Fitting a nanobody to a stress-response A/B barrel domain

This site poses a problem of mixed chemistry: nonpolar side chains from helices and strands lie beside charged residues and backbone groups, and a binder must shield the former from water without stranding the latter. The target is a stress-response A/B barrel domain-containing protein from the DPANN group, and the binder is a nanobody. All structures and binding outcomes here are computed predictions, with nothing measured in an experiment.

Target sequence: MYIHIALFKWKQNVTTAQIKKTLQSIKKLKTKIKGVTSIYCGKNVHKMAKGFTHGAVIIAENKSALTSYRKHVDHIQIAETVIATTKDGLGFDFEDSQI

Starting nanobody: QVQLVESVGGLVQPGDSLRLSCAASGPGSSIYNMAWFRQVPGKEREFVSHISWLGYTRYADSVEGRFTISRDSAKRTVYLQMNTLAPEDTAAYYCAAAEPGKEFFSRDDEDDSWGQGTLVTVSS

Numbering runs sequentially along each chain, not by an antibody scheme. Every swap is made in the nanobody, whose binding loops are CDR1, CDR2 and CDR3. Each variant is built on and compared with the working design, the best so far.

1. What happens with histidine in place of Ser52 and lysine in place of Arg58, both in CDR2? Computed binding goes down sharply, and neither swap is kept. Ser52 ordinarily hydrogen-bonds to target Glu80 and touches Ile83, while Arg58 bonds to target Thr86. The variant has no reliable modelled placement, so its contacts are unknown and the blame cannot be divided.

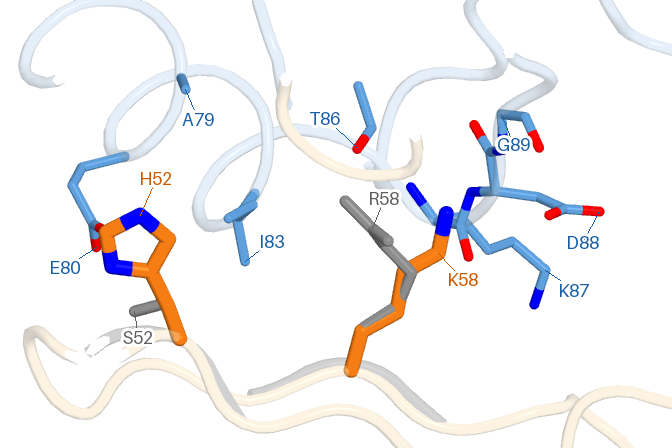
Histidine in place of Ser52 and lysine in place of Arg58, overlaid on the earlier pose near target Glu80, Ile83 and Thr86, with old side chains gray, new ones orange and target residues blue. Each close-up shows one of several predicted models, with close polar atoms joined by dashes; the text follows the consensus of the predictions, so the two can differ.

2. What about valine in place of Leu54 in CDR2? It is predicted to be tolerated, with no real gain, so leucine stays. Both side chains rest against target Glu80, which suggests that the shorter one suffices for this contact.

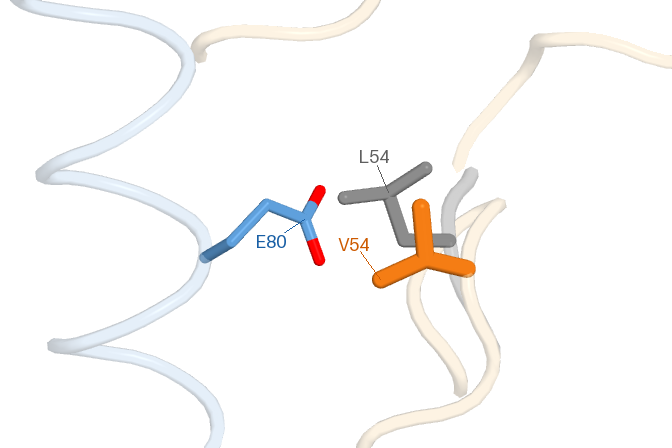
Valine in place of Leu54, beside target Glu80.

3. How do leucine in place of Trp53 in CDR2 and proline in place of Glu110 in CDR3 fare? They are predicted to boost binding greatly, and both enter the working design. Trp53 lies against target Ile76 and bonds to Glu80. After the swap, the backbones of binder Leu53 and Leu54 both bond to that glutamate. Binder Glu103 also gains a bond to target His75, while binder Glu99 loses its salt bridge to target Lys71. Position 110 has no lasting contact in either form, so a better grip on the glutamate is a plausible cause, though neither swap is tested alone.

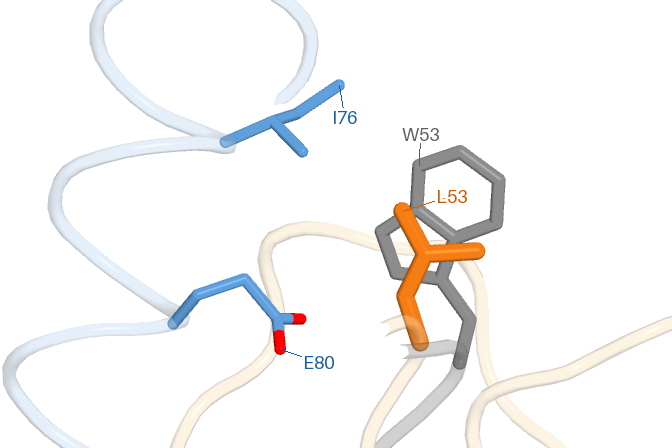
Leucine in place of Trp53, with target Ile76 and Glu80.

4. What does lysine in place of Arg58 do by itself? Computed binding goes down, and arginine stays. Lysine still touches target Ile83 and bonds to Thr86, but lacks arginine's bond to the Thr86 backbone and its contact with Lys87. The charge is unchanged, so arginine's broad tip, with its several hydrogen-bond donors, probably matters.

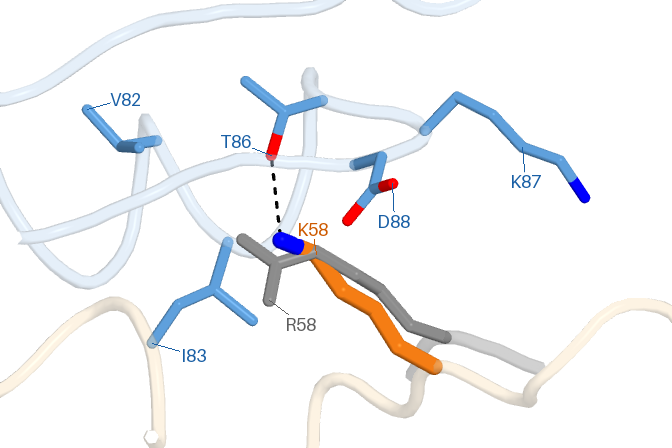
Lysine in place of Arg58, near target Ile83, Thr86 and Lys87.

5. What follows from phenylalanine in place of Glu103 and tryptophan in place of Phe104, in CDR3? The pair is predicted to be advantageous and is carried forward. Phe103 gives up glutamate's hydrogen bond to target His75 but lies against that residue, keeps Ala79 and Val82, and adds Phe8 and Ile78. Trp104 retains the old ring's contacts with target Phe8, Val82, Asp88, Gly89 and Leu90, and reaches Ala6 and Leu7. It also bonds to target Thr86, as binder Arg58 moves to the backbone of target Lys87. Together the rings appear to cover the nonpolar surface between helix and strands more fully.

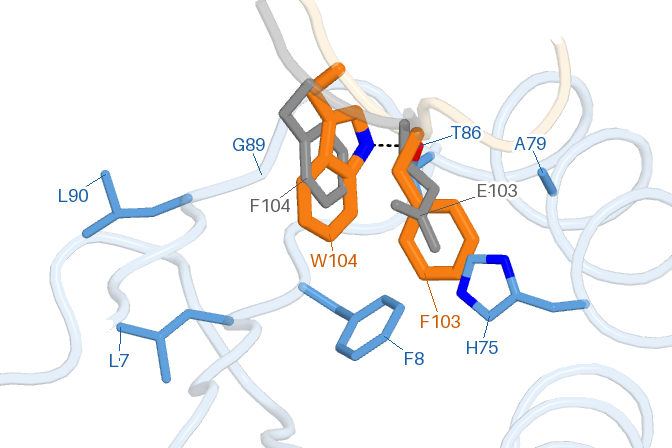
Phenylalanine in place of Glu103 and tryptophan in place of Phe104, with target Phe8, His75, Thr86 and Leu90.

6. How about lysine in place of Arg58 with glutamate in place of Trp104? This is predicted to diminish binding severely and is dropped. Glu104 touches target Gly89 and Leu90 and bonds to the latter's backbone, but loses tryptophan's other contacts. Lys58 bonds to target Thr86 instead of Lys87. A charged group probably suits the nonpolar patch poorly, although the lysine may contribute to the loss.

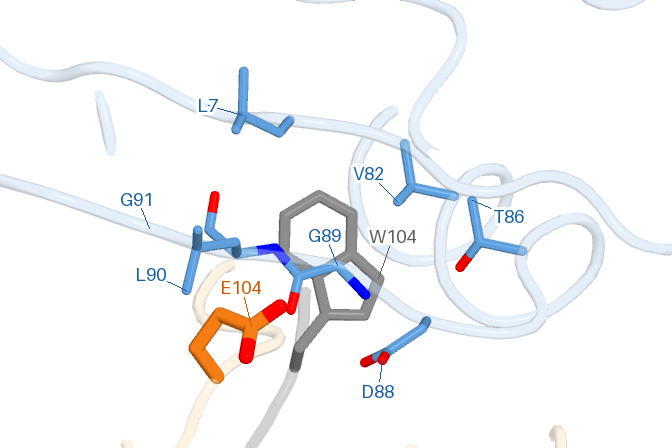
Glutamate in place of Trp104, near target Val82, Gly89 and Leu90.

7. What comes of asparagine in place of Gly101 and leucine in place of Phe103, in CDR3? Computed binding goes far down, leaving the working design unchanged. Asn101 meets target Arg70 and bonds to its backbone, where glycine only grazes it. Leu103 keeps target Ala79 and Val82 but misses Phe8, His75 and Ile78. The new bond seemingly cannot repay the loss of the ring, or perhaps of glycine's flexibility.

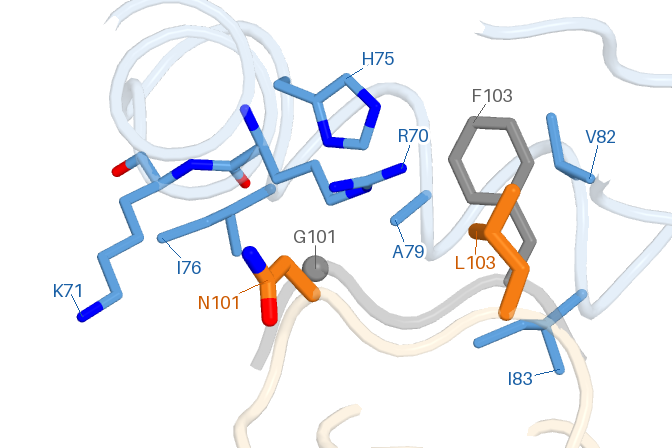
Asparagine in place of Gly101 and leucine in place of Phe103, with target Arg70, His75, Ala79 and Val82.

8. And asparagine in place of Lys102 with proline in place of Trp104, in the same loop? The pair is predicted to be very damaging and is discarded. Position 102 makes only glancing contact either way, but Pro104 merely brushes target Gly89, and the nanobody shifts on the target. Losing the large ring is the likely cause, and proline may also distort the loop.

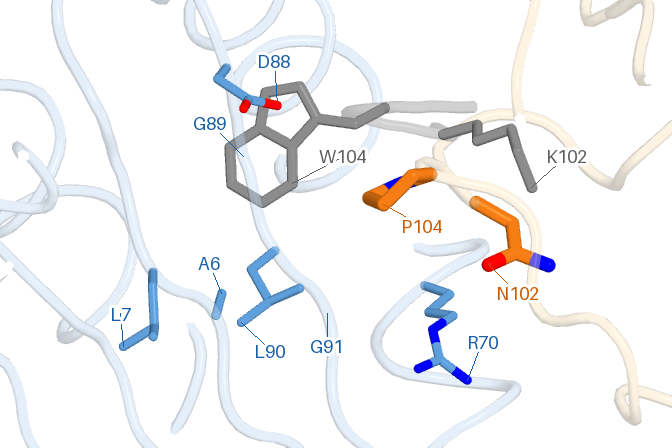
Asparagine in place of Lys102 and proline in place of Trp104, with target Leu7, Arg70 and Gly89.

9. What is the effect of phenylalanine in place of Tyr56 in CDR2 and glycine in place of Phe103? Computed binding drops steeply, so neither is adopted. Phe56 preserves tyrosine's contacts with target Glu80 and Ala84. Gly103 loses all of its predecessor's packing, and binder Trp104 loses its bond to target Thr86. These changes point toward position 103 without isolating it.

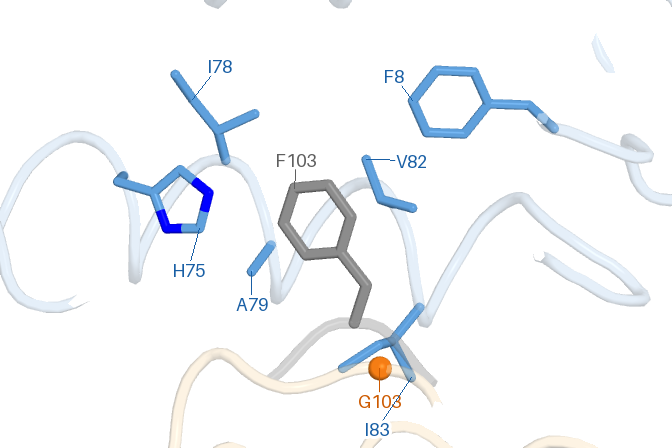
Glycine in place of Phe103, with target Phe8, His75, Ile78 and Ile83.

10. How does isoleucine in place of Phe103 fare alone? It is predicted to diminish binding greatly, and phenylalanine remains. Isoleucine touches target Ala79, Val82 and Ile83 but no longer reaches Phe8, His75 or Ile78, and binder Arg58 and Trp104 lose hydrogen bonds. Being nonpolar appears insufficient here without the ring's length and flat shape.

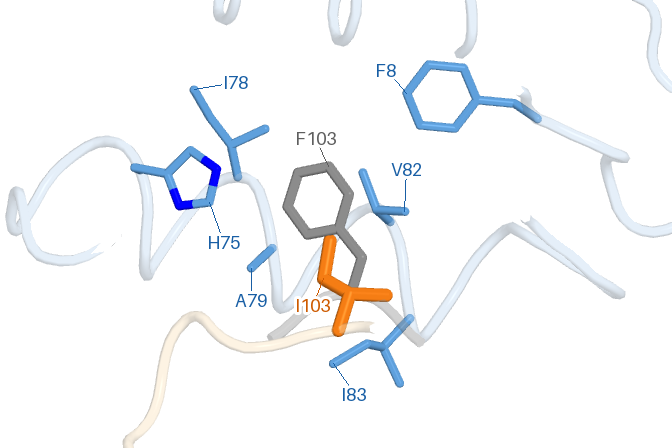
Isoleucine in place of Phe103, with target Phe8, Ala79, Val82 and Ile83.

11. What does threonine in place of Asn33 do in CDR1? Computed binding goes up, and the swap joins the working design. Both residues only skim target Ile83, so the contacts do not explain the gain.

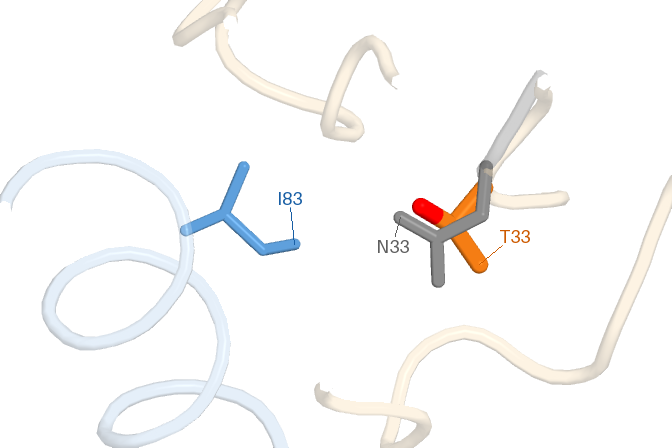
Threonine in place of Asn33, near target Ile83.

12. What happens with lysine in place of both His50 and Tyr56 in CDR2? The variant is predicted to be highly damaging and is set aside. Lys50 still meets target Ile83, but Lys56 keeps only target Glu80, losing Ile83 and Ala84. Backbone bonds from binder Leu53 to target Glu80 and from binder Thr57 to target Lys11 also disappear. Two new charges may be costly beside this nonpolar stretch of helix.

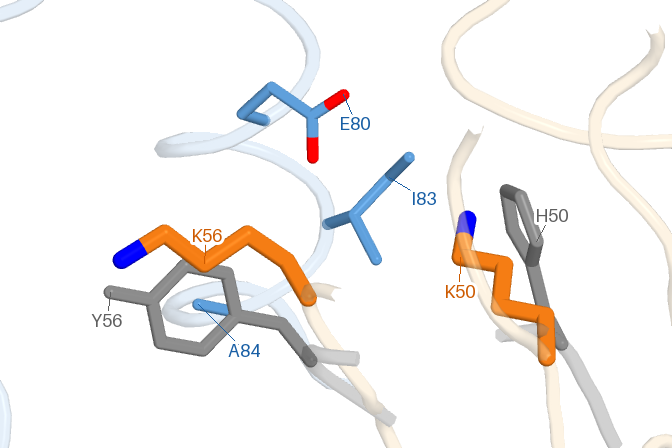
Lysine in place of both His50 and Tyr56, with target Glu80, Ile83 and Ala84.

13. What about phenylalanine in place of Ser52 and arginine in place of Tyr59, also in CDR2? Computed binding falls a long way, and both are rejected. No dependable arrangement of the complex emerges. Tyr59 only grazes target Lys87, whereas Ser52 sits against target Glu80 and Ile83, so crowding and a lost hydrogen bond at position 52 are a reasonable guess.

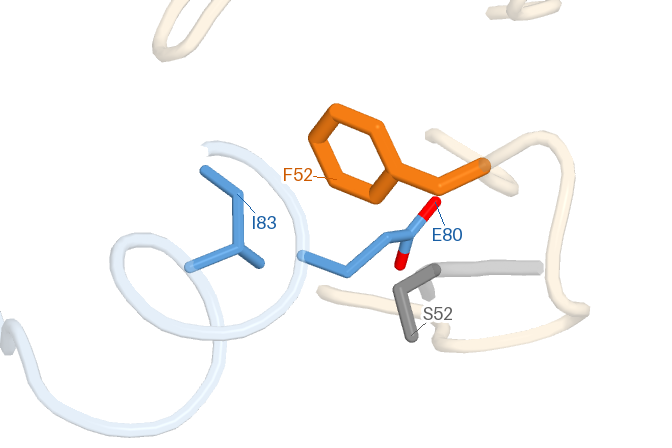
Phenylalanine in place of Ser52, with target Glu80 and Ile83.

14. How do tyrosine in place of Leu53 and alanine in place of Tyr56 work together? They are predicted to be tolerated, with binding about level, and are not carried forward. Tyr53 loses the backbone bond to target Glu80, while Ala56 still touches target Glu80, Ile83 and Ala84. In this combination, the ring at position 56 seems dispensable.

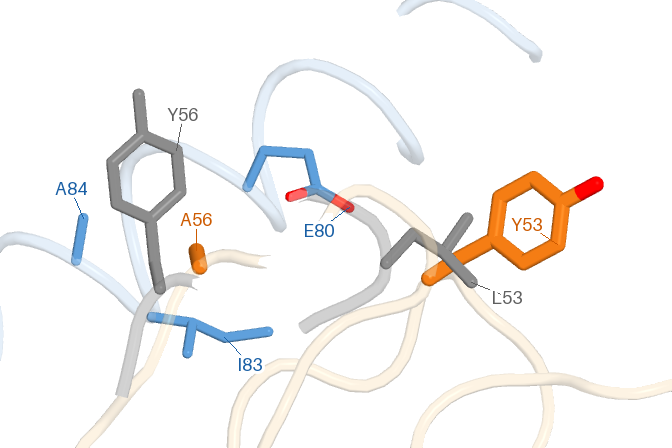
Tyrosine in place of Leu53 and alanine in place of Tyr56, with target Glu80, Ile83 and Ala84.

15. What follows from lysine in place of Leu54? Computed binding holds about steady, and leucine stays. Lysine preserves the packing and backbone bond with target Glu80 and adds a hydrogen bond to target Gln77. That bond may bring little because water competes for it.

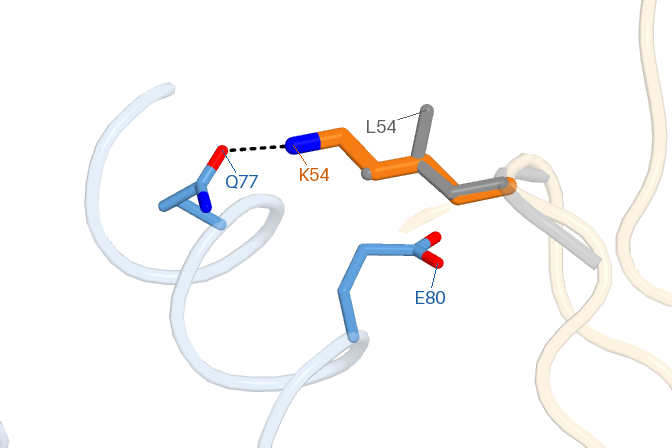
Lysine in place of Leu54, beside target Gln77 and Glu80.

16. What comes of tyrosine in place of Asp108 in CDR3? It is predicted to be tolerated without benefit and is not kept. Neither residue makes lasting contact with the target, which probably explains the indifference.

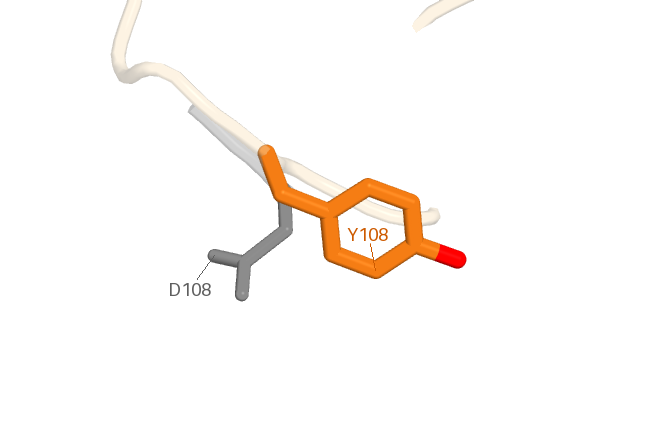
Tyrosine in place of Asp108, with no target residue near enough to draw.

17. How about asparagine in place of Ser52 with threonine in place of Trp104? They are predicted to diminish binding heavily, and the working design stands. The variant cannot be placed with confidence, so its contacts are unknown. Asparagine may upset serine's fit at target Glu80, and threonine is probably too small to span the surface that tryptophan covers.

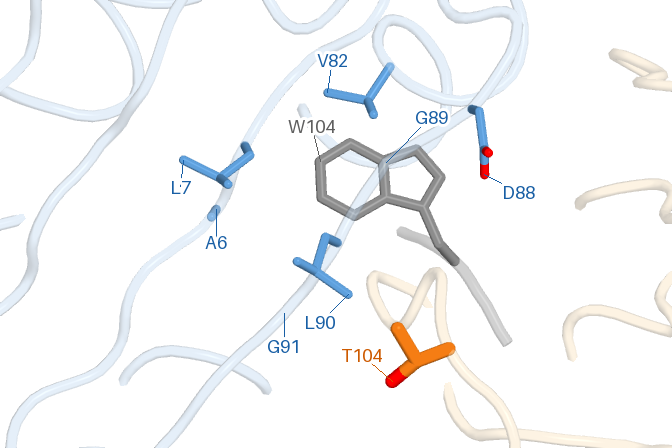
Threonine in place of Trp104, overlaid on the earlier pose near target Ala6, Leu7, Val82 and Leu90.

18. What does tyrosine in place of Leu53 do alone? Computed binding goes down sharply, and leucine is retained. Both residues bond through their backbone to target Glu80, so the contacts offer no explanation. The same swap is tolerated alongside Ala56 in variant 14, suggesting that its cost depends on its neighbours in the loop.

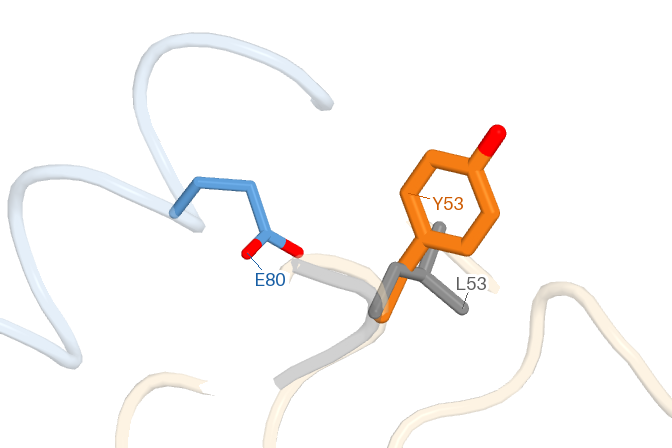
Tyrosine in place of Leu53, beside target Glu80.

The best design overall is variant 11, which differs from the start by Thr33, Leu53, Phe103, Trp104 and Pro110. It has a confidently modelled interface and is predicted to bind far better than the starting nanobody.

Its sequence: QVQLVESVGGLVQPGDSLRLSCAASGPGSSIYTMAWFRQVPGKEREFVSHISLLGYTRYADSVEGRFTISRDSAKRTVYLQMNTLAPEDTAAYYCAAAEPGKFWFSRDDPDDSWGQGTLVTVSS

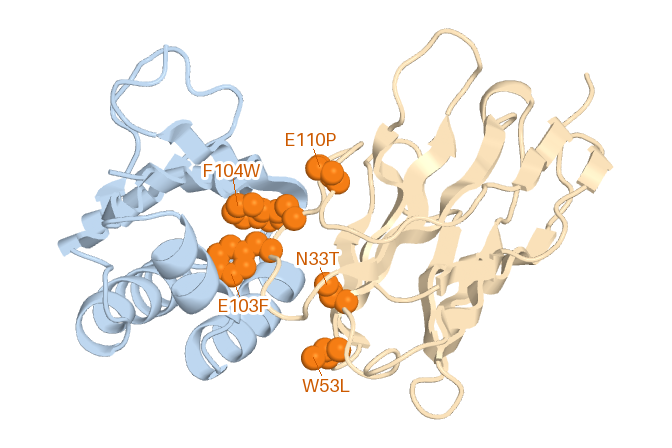
The whole final complex, with the target pale blue, the binder pale orange and side chains that differ from the start as orange spheres.

Against this target, the predictions favor two large aromatic side chains in CDR3. Phe103 lies among target Phe8, Ile26 and the helix from His75 to Val82, while Trp104 covers the neighbouring strands and bonds to target Thr86. In CDR2, they favor a small hydroxyl side chain, Ser52, which joins the backbones of Leu53 and Leu54 in holding target Glu80. Binder His50 and Tyr56 cover target Ile83, and arginine is preferred to lysine at position 58. Arg58 bonds to the backbone of target Lys87, whose charge pairs with Asp61 of the nanobody framework. Threonine is favored at binder position 33 for reasons that remain unclear, and positions 54 and 108 accept the swaps tried.

The predictions argue against smaller or nonaromatic residues at binder positions 103 and 104, and against tyrosine at 53 while Tyr56 remains. Larger residues at 52 and lysines at 50 and 56 also look best avoided, though that evidence comes only from paired swaps.